The target is a sigma-70 family RNA polymerase sigma factor from Nitrospirota: MGVKEDIILANSVSAGDSKTCELFVDNYTDLVLSTVWKLSKTHCNYPARERVCSLVILQKQRKGPIYFTEDQCDECMDSYIWFFDFLKKKIKSYEGRNNCTLKTFVWSVVNSHSTYIEWLRWKYGRAY

The starting binder is an antibody Fv: VH: QVQLVESGGGVVQPGRSLRLSCAASGFVFEYSTMHWVRQAPGKGLEWVAIIFFVDDDTYYADSVKGRFTISRDNSKNTLHLQMNSLRAEDTAIYYCARQIYRLLGSGRFKALKVWGQGTTVTVSS VL: QSVLTQPPSVSEAPRQRVTISCSGSSSNIGKYSVNWYQQFPGKAPKLLIYYNSYRPSGVSDRFSGSKSGTSASLAISGLQSEDEAYYYCAAFDGSGVYVVFGGGTKLTVL

This is the structural model for those sequences.
Amino acid sequence: MGVKEDIILANSVSAGDSKTCELFVDNYTDLVLSTVWKLSKTHCNYPARERVCSLVILQKQRKGPIYFTEDQCDECMDSYIWFFDFLKKKIKSYEGRNNCTLKTFVWSVVNSHSTYIEWLRWKYGRAY
Amino acid sequence: QVQLVESGGGVVQPGRSLRLSCAASGFVFEYSTMHWVRQAPGKGLEWVAIIFFVDDDTYYADSVKGRFTISRDNSKNTLHLQMNSLRAEDTAIYYCARQIYRLLGSGRFKALKVWGQGTTVTVSS
Amino acid sequence: QSVLTQPPSVSEAPRQRVTISCSGSSSNIGKYSVNWYQQFPGKAPKLLIYYNSYRPSGVSDRFSGSKSGTSASLAISGLQSEDEAYYYCAAFDGSGVYVVFGGGTKLTVL
């Protein structure tokens, strides 16, 4: 709730405490999934795997799906895992400056241009 | 510390309206997918509605479509169910529930992990 | 709409083992994992088993679940009087938005 509690939670997650890591994943899974959905609209290159995603997407395509089925394609799940691995690293720098909550910090990281660039580098490699 | 508390139940006549509330604490409500589930007296659980956090997308059981509206107020950490044109068959305990989504190895699943205590709605003449 | 099929009741003596069956279709249990909920009289449902066979923290290992095809099973070993409750299976259905529940099974410990 408050910034002091958020700092304690972030430190506990950074230390690898399994209970607080579970709470962290529970708190931010829907945000991460919505981000993965937005990215998949332009970055899904696997037509055979798109049949599962396309079925869900076609059903909900006006707004995009965050309704991942249990048999979703591996590419979307790899991105989901990547974002949480990335987030766990980034919260090590969370200090609650300017009364910034952990919720706001996580939102900012997930939606930042630099995170998008790091995700692109991961997804497509650094082939120059 | 994760908690859901429903309120707003009562006794009403058929055709009237009621608005249920569900107060959430101990988790990031704004980013959570939430459900309403009901249970008629002496009967089993029946799914009613879902609201996703993204764009507040909503879906309903056929039995309540067009009559019920699920909504949320993130500033107050509160989920709502507006119930219009109530019928006798809407008589039930109404629970709010929080969905989780998890990965376990390569497995993926969804479950309703957190439930409120319920609020009772009785529709009778 | 759809309802998963469970026996309406089961009973067994203390310290014995009981099994509660749950039958669905290809659009629910055949496609999605099974969750089980425990409900004591006058109380809210509680998540007992998720992802077919996993237990949340705080749930005794006397409870176990399994899934095969379009059917699922909850087993309770070492029955105790505290296990008297209603038990519901559940799964997502169709597009993965809707939840379907079983009709519920009342467990009586003799």

Binder residues carry H: or L: for the heavy or light chain, and target residues have no prefix. Numbering is sequential along each chain. Structures and outcomes alike come from computation, with no assay behind them.

The site combines helices and a loop. On the helices, CDR-H1 covers a patch formed by Tyr28, Leu31, Lys103 and Trp107 and hydrogen-bonds to Asn27 and Asp30. CDR-H3 meets acidic Glu22 and Asp26 and hydrophobic Met77, Tyr80 and Ile81. CDR-L1 reaches the loop around Glu70.

Trial 1 is H:Leu103Phe + L:Lys31Arg. The leucine rests against Met77, Tyr80 and Ile81, while the lysine has no stable contact. With these replacements, the binder is predicted to grip the target about the same, so the starting design remains the parent sequence. The phenylalanine keeps Met77 and Tyr80 but loses Ile81, and the arginine only grazes Glu70 and Asp71. A larger hydrophobic side chain seems to add little here.

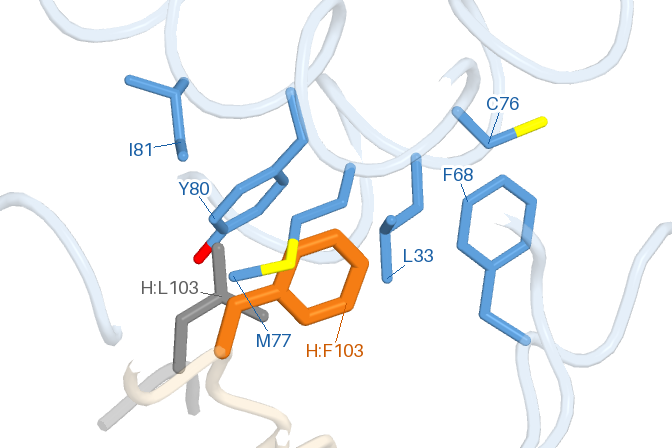
H:Leu103Phe is shown with the old side chain in gray, the new in orange, and target residues including Met77, Tyr80 and Ile81 in blue. These views use one predicted model apiece and draw its polar contacts as dashes; the text follows the consensus of the predictions, so the two can differ.

Trial 2 is H:Tyr31Phe, at the CDR-H1 ring lying against Tyr28, Leu31, Lys103 and Trp107. When it is applied, predicted binding strengthens, and the replacement enters the parent sequence. The phenylalanine touches the same residues, so its contacts alone do not explain the gain. Plausibly this largely nonpolar patch prefers a ring without a hydroxyl, which is costly to bury.

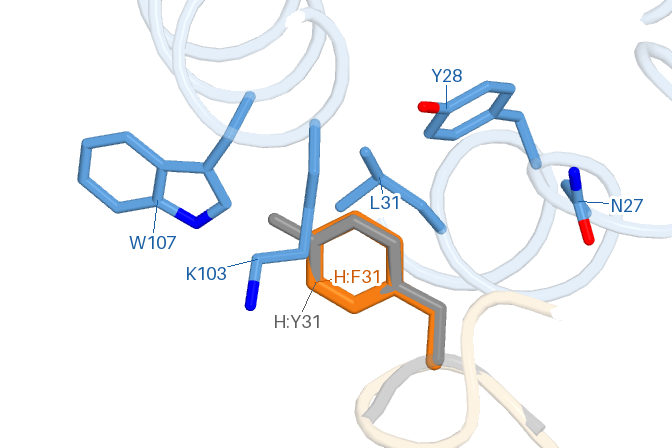
H:Tyr31Phe is shown with Tyr28, Leu31, Lys103 and Trp107.

Trial 3 is H:Gln99Tyr + H:Leu103Phe, both in CDR-H3. The glutamine has no regular partner, and the leucine touches Met77, Tyr80 and Ile81. If these are engineered in, the target is expected to find the binder an essentially unchanged partner, and neither is kept. The tyrosine reaches Tyr67, while the phenylalanine gains a backbone hydrogen bond to Tyr80 and again loses Ile81. Gains and losses may cancel.

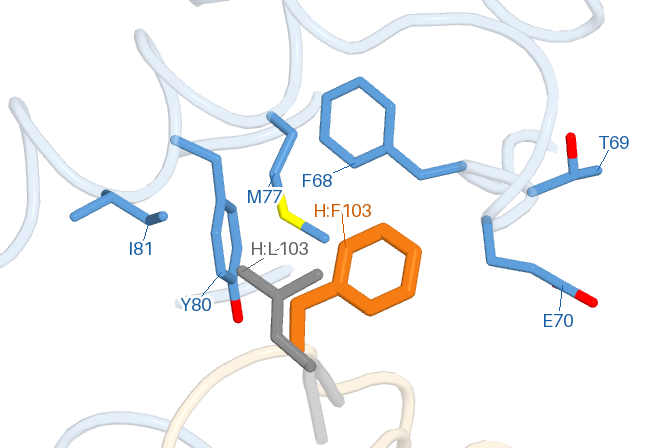
H:Leu103Phe appears with Phe68, Met77, Tyr80 and Ile81.

Trial 4 is H:Phe31Tyr + H:Thr33Ile + L:Tyr32Phe. H:Phe31 covers the Tyr28 patch, H:Thr33 hydrogen-bonds to Asp30 through both backbone and side chain, and L:Tyr32 leans on Glu70. With this set, modelled binding weakens sharply, and the parent sequence stands. The binder shifts, the isoleucine touches Asp30 without hydrogen bonds, and L:Phe32 lies against Phe68. Depriving Asp30 of its polar partner is a likely cost, though the set also undoes the replacement from trial 2.

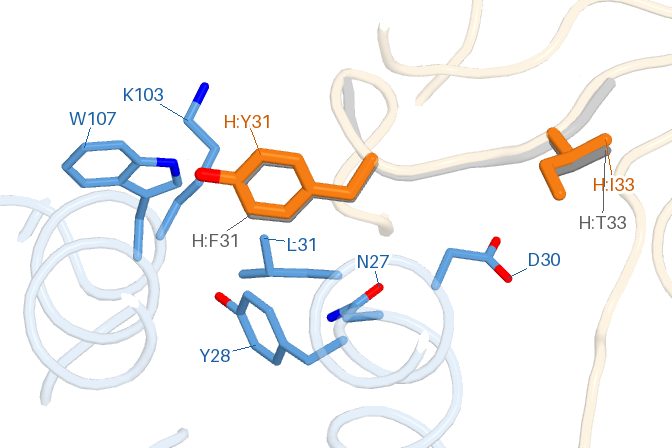
H:Phe31Tyr + H:Thr33Ile is shown with Tyr28, Asp30, Leu31 and Trp107.

Trial 5 is H:Leu103Ile + H:Lys113Asn. The leucine sits on Met77, Tyr80 and Ile81, and the lysine, also in CDR-H3, forms salt bridges with Glu22 and Asp26. After these replacements, the binder is predicted to bind tighter, and both are carried forward. The isoleucine retains Met77 and Tyr80, while the asparagine merely brushes Asp26. These sparser contacts do not explain the gain, and neither replacement can be credited alone.

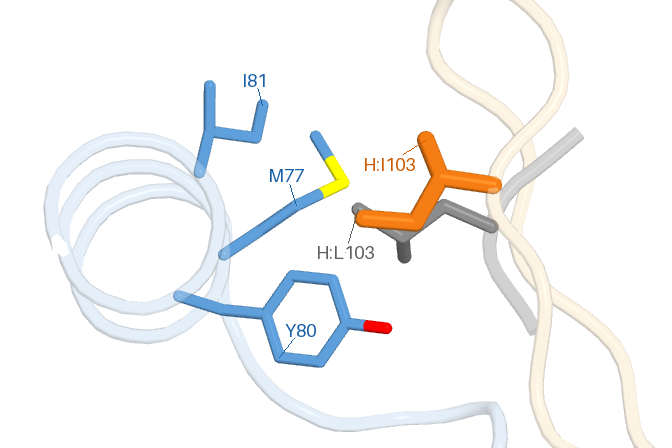
H:Leu103Ile is shown with Met77, Tyr80 and Ile81.

Trial 6 is H:Phe27Leu + H:Val28Pro + H:Ser106Gly. In CDR-H1, H:Phe27 grazes Asn27, while H:Val28 makes a backbone hydrogen bond to Asn27 and nestles against it, Tyr28 and Lys103. H:Ser106 has no lasting contact. With this set, the binder is predicted to grip the target far worse, and nothing is kept. No reliable placement emerges, so new contacts cannot be read. Proline lacks an amide hydrogen and restricts the backbone, which could disrupt the bond to Asn27.

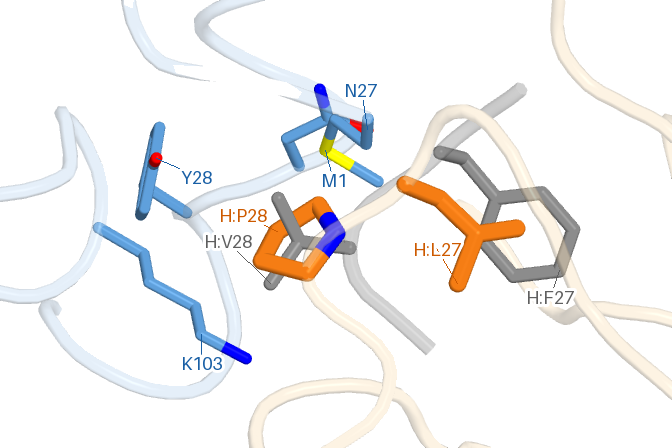
H:Val28Pro + H:Phe27Leu appears with Asn27, Tyr28 and Lys103.

Trial 7 is H:Arg108Lys + H:Lys110Leu + L:Ser95Val. H:Arg108 touches Glu70, Gln72 and Met77, hydrogen-bonds to the Gln72 backbone and pairs with Asp74. H:Lys110 bonds to the Phe68 backbone, and L:Ser95 skims Thr69. When these are applied, predicted binding persists roughly unchanged, as does the parent sequence. The binder repositions, with H:Lys108 against Gln72, H:Leu110 against Tyr67 and L:Val95 against Gln61. New packing may offset the lost polar bonds.

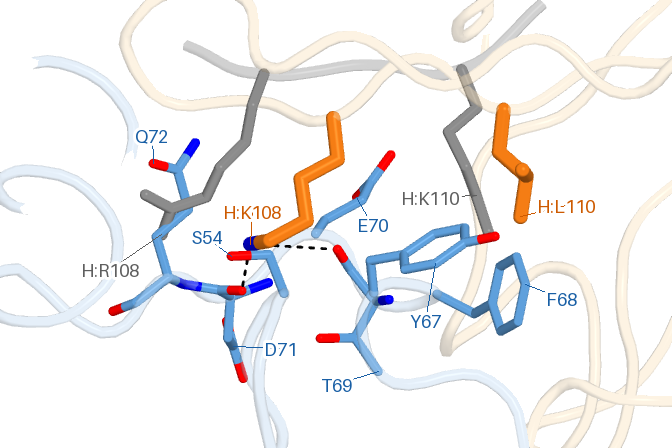
H:Arg108Lys + H:Lys110Leu is shown with Tyr67, Phe68, Glu70 and Gln72.

Trial 8 is H:Tyr101Arg + L:Gly96Pro. The CDR-H3 tyrosine lies against Thr29, Leu33 and Phe68, while the CDR-L3 glycine has no settled contact. If this pair is introduced, the target is expected to find the binder a much looser partner, and both are dropped. Yet the arginine keeps those neighbours and adds hydrogen bonds to Gln72 and the backbones of Tyr67 and Thr69, while the proline reaches Leu58 and Thr69. Burying a charge or stiffening CDR-L3 may cost more than these contacts return.

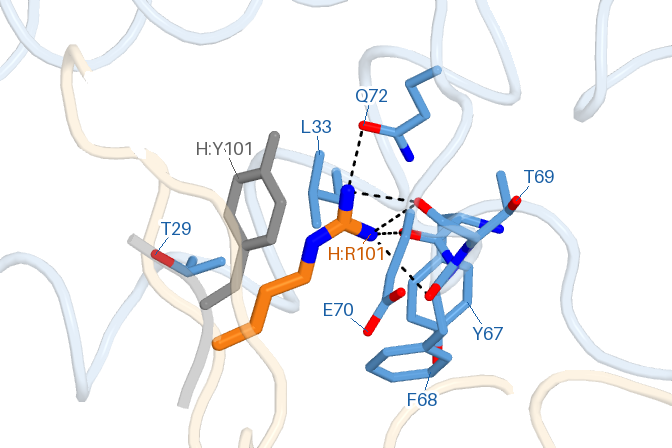
H:Tyr101Arg is shown with Thr29, Leu33, Phe68 and Gln72.

Trial 9 is H:Phe52Tyr + H:Tyr101Trp + L:Lys31Arg. H:Phe52 in CDR-H2 touches Tyr67, H:Tyr101 touches Thr29, Leu33 and Phe68, and L:Lys31 now forms a salt bridge with Asp71. With this set, computed binding improves, and all three join the parent sequence. The tryptophan extends to Met77 and Tyr80 and hydrogen-bonds to the Thr69 backbone. H:Tyr52 adds Pro65, and L:Arg31 preserves the salt bridge. The broad indole plausibly fills the space between helices and loop better, although its effect is not isolated.

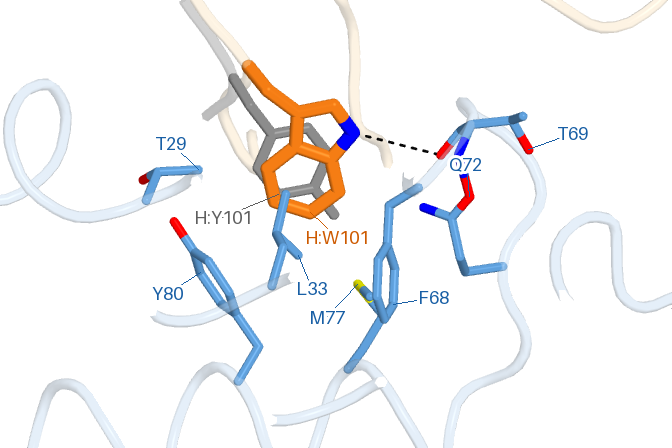
H:Tyr101Trp appears with Leu33, Phe68, Thr69, Met77 and Tyr80.

Trial 10 is H:Phe31Leu + H:Phe53Ile + H:Tyr59Phe. H:Phe31 occupies the Tyr28 patch. In CDR-H2, H:Phe53 covers Asp30 and Leu31, and H:Tyr59 lies along Lys63, Gly64 and Pro65, bonding to the Gly64 backbone. After these replacements, the binder is predicted to bind far more loosely, and none is retained. H:Leu31 loses Lys103 and Trp107, H:Ile53 loses Leu31, and H:Phe59 disengages. The smaller side chains probably leave the helical patch poorly covered.

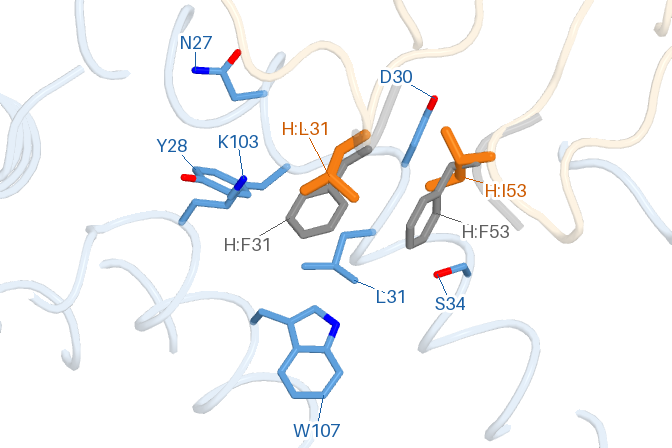
H:Phe31Leu + H:Phe53Ile is shown with Asp30, Leu31, Lys103 and Trp107.

Trial 11 is H:Phe31Leu alone, replacing the ring that meets Tyr28, Leu31, Lys103 and Trp107. With it, the binder's predicted grip is far worse, and the parent sequence stands. No dependable bound arrangement results. This replacement could by itself account for the loss in trial 10, and it suggests that the patch needs a flat aromatic surface.

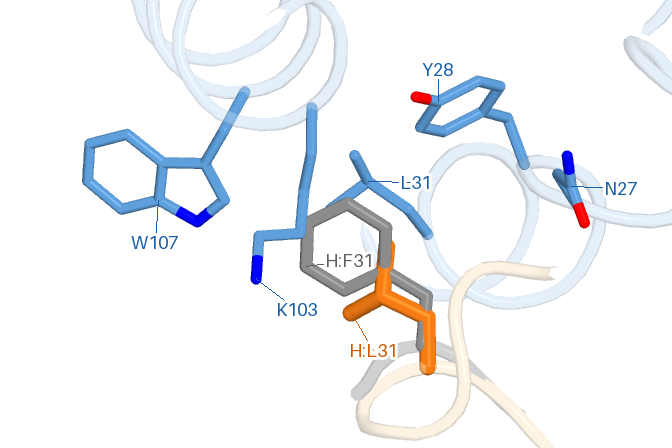
H:Phe31Leu is shown with Tyr28, Leu31, Lys103 and Trp107.

Trial 12 is H:Tyr59Leu, at the tyrosine that runs along Lys63 to Pro65 and bonds to the Gly64 backbone. When it is applied, binding is expected to stay much the same, and it is not adopted. The leucine makes no consistent contact, while L:Val97 picks up Ile66. The tyrosine's contacts appear dispensable or easily compensated.

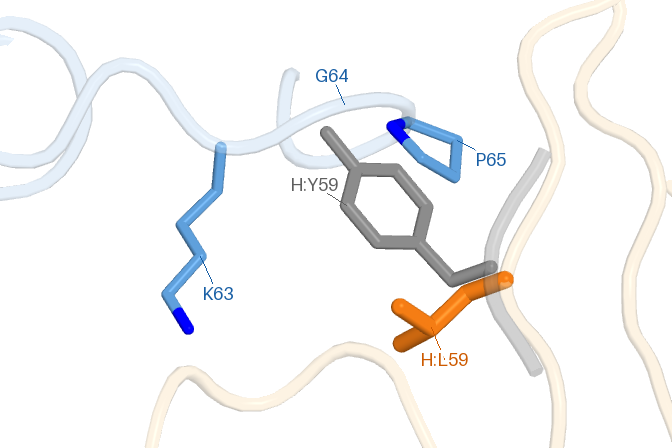
H:Tyr59Leu appears with Lys63, Gly64 and Pro65.

Trial 13 is H:Lys110Leu, at a CDR-H3 lysine that now only brushes Phe68 and Glu70. If it is engineered in, the target is predicted to find the binder a far looser partner, so the lysine stays. The leucine settles on Tyr67, the binder shifts, and H:Arg108 loses its Glu70 contact and its bond to the Gln72 backbone. The lysine may help orient CDR-H3 beside the acidic loop. Any such role depends on context, since trial 7 tolerates leucine alongside other replacements in an earlier parent sequence.

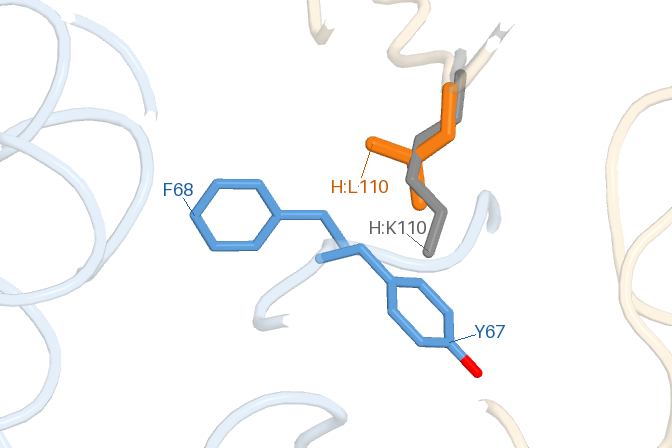
H:Lys110Leu is shown with Tyr67 and Phe68.

Trial 14 is L:Ser95Ala, at a CDR-L3 serine in glancing contact with Leu58 and Thr69. With it, modelled binding holds about steady, and the serine remains. The alanine rests against Leu58 and Lys63, which suggests that either small side chain fits here.

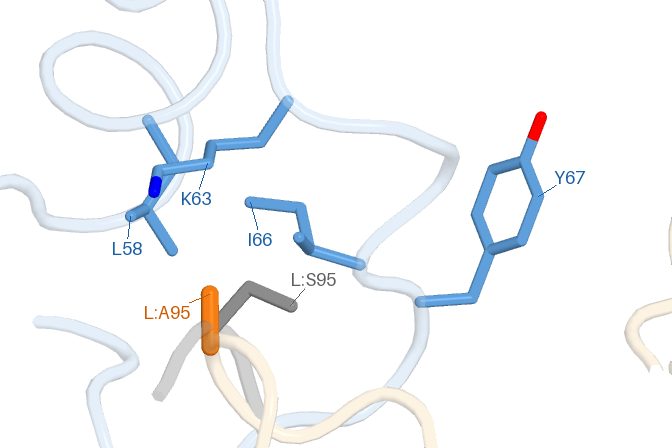
L:Ser95Ala is shown with Leu58, Lys63, Ile66 and Tyr67.

The best design carries H:Tyr31Phe + H:Phe52Tyr + H:Tyr101Trp + H:Leu103Ile + H:Lys113Asn + L:Lys31Arg and is predicted to bind far better than the start: VH: QVQLVESGGGVVQPGRSLRLSCAASGFVFEFSTMHWVRQAPGKGLEWVAIIYFVDDDTYYADSVKGRFTISRDNSKNTLHLQMNSLRAEDTAIYYCARQIWRILGSGRFKALNVWGQGTTVTVSS VL: QSVLTQPPSVSEAPRQRVTISCSGSSSNIGRYSVNWYQQFPGKAPKLLIYYNSYRPSGVSDRFSGSKSGTSASLAISGLQSEDEAYYYCAAFDGSGVYVVFGGGTKLTVL

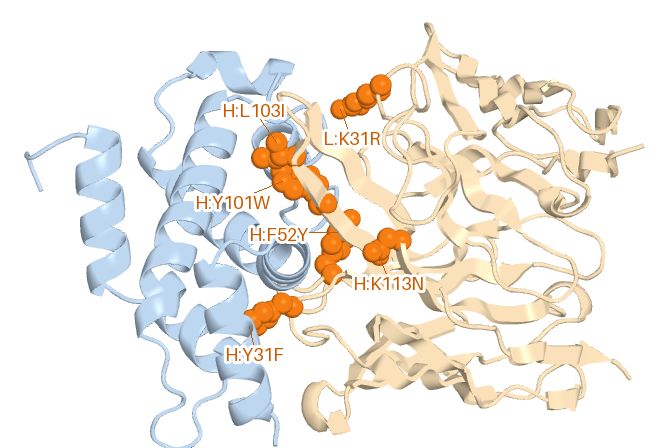
The whole final complex shows the target in pale blue, the binder in pale orange, and side chains that differ from the start as orange spheres.

The predictions favor an aromatic core bordered by polar anchors. The clearest preference is at H:31, where phenylalanine suits the Tyr28 and Trp107 patch better than tyrosine and far better than leucine. H:Trp101 and H:Ile103 supply hydrophobic cover for Met77 and Tyr80, and H:Tyr52 meets Pro65 and Tyr67, though each is supported only as part of a group. Around them, the favored design keeps the H:Val28 backbone on Asn27, H:Thr33 on Asp30, L:Ser33 on Glu70 and H:Arg108 on Gln72. Positive charges at H:102 and L:31 meet the target's acids.

The predictions argue against leucine at H:31 or, on its own, at H:110. With less certainty, because they come in combinations, they disfavor proline at H:28 or L:96, isoleucine at H:33 and arginine at H:101. H:59 and L:95 look more forgiving, and added contacts alone are a poor guide to better predicted binding.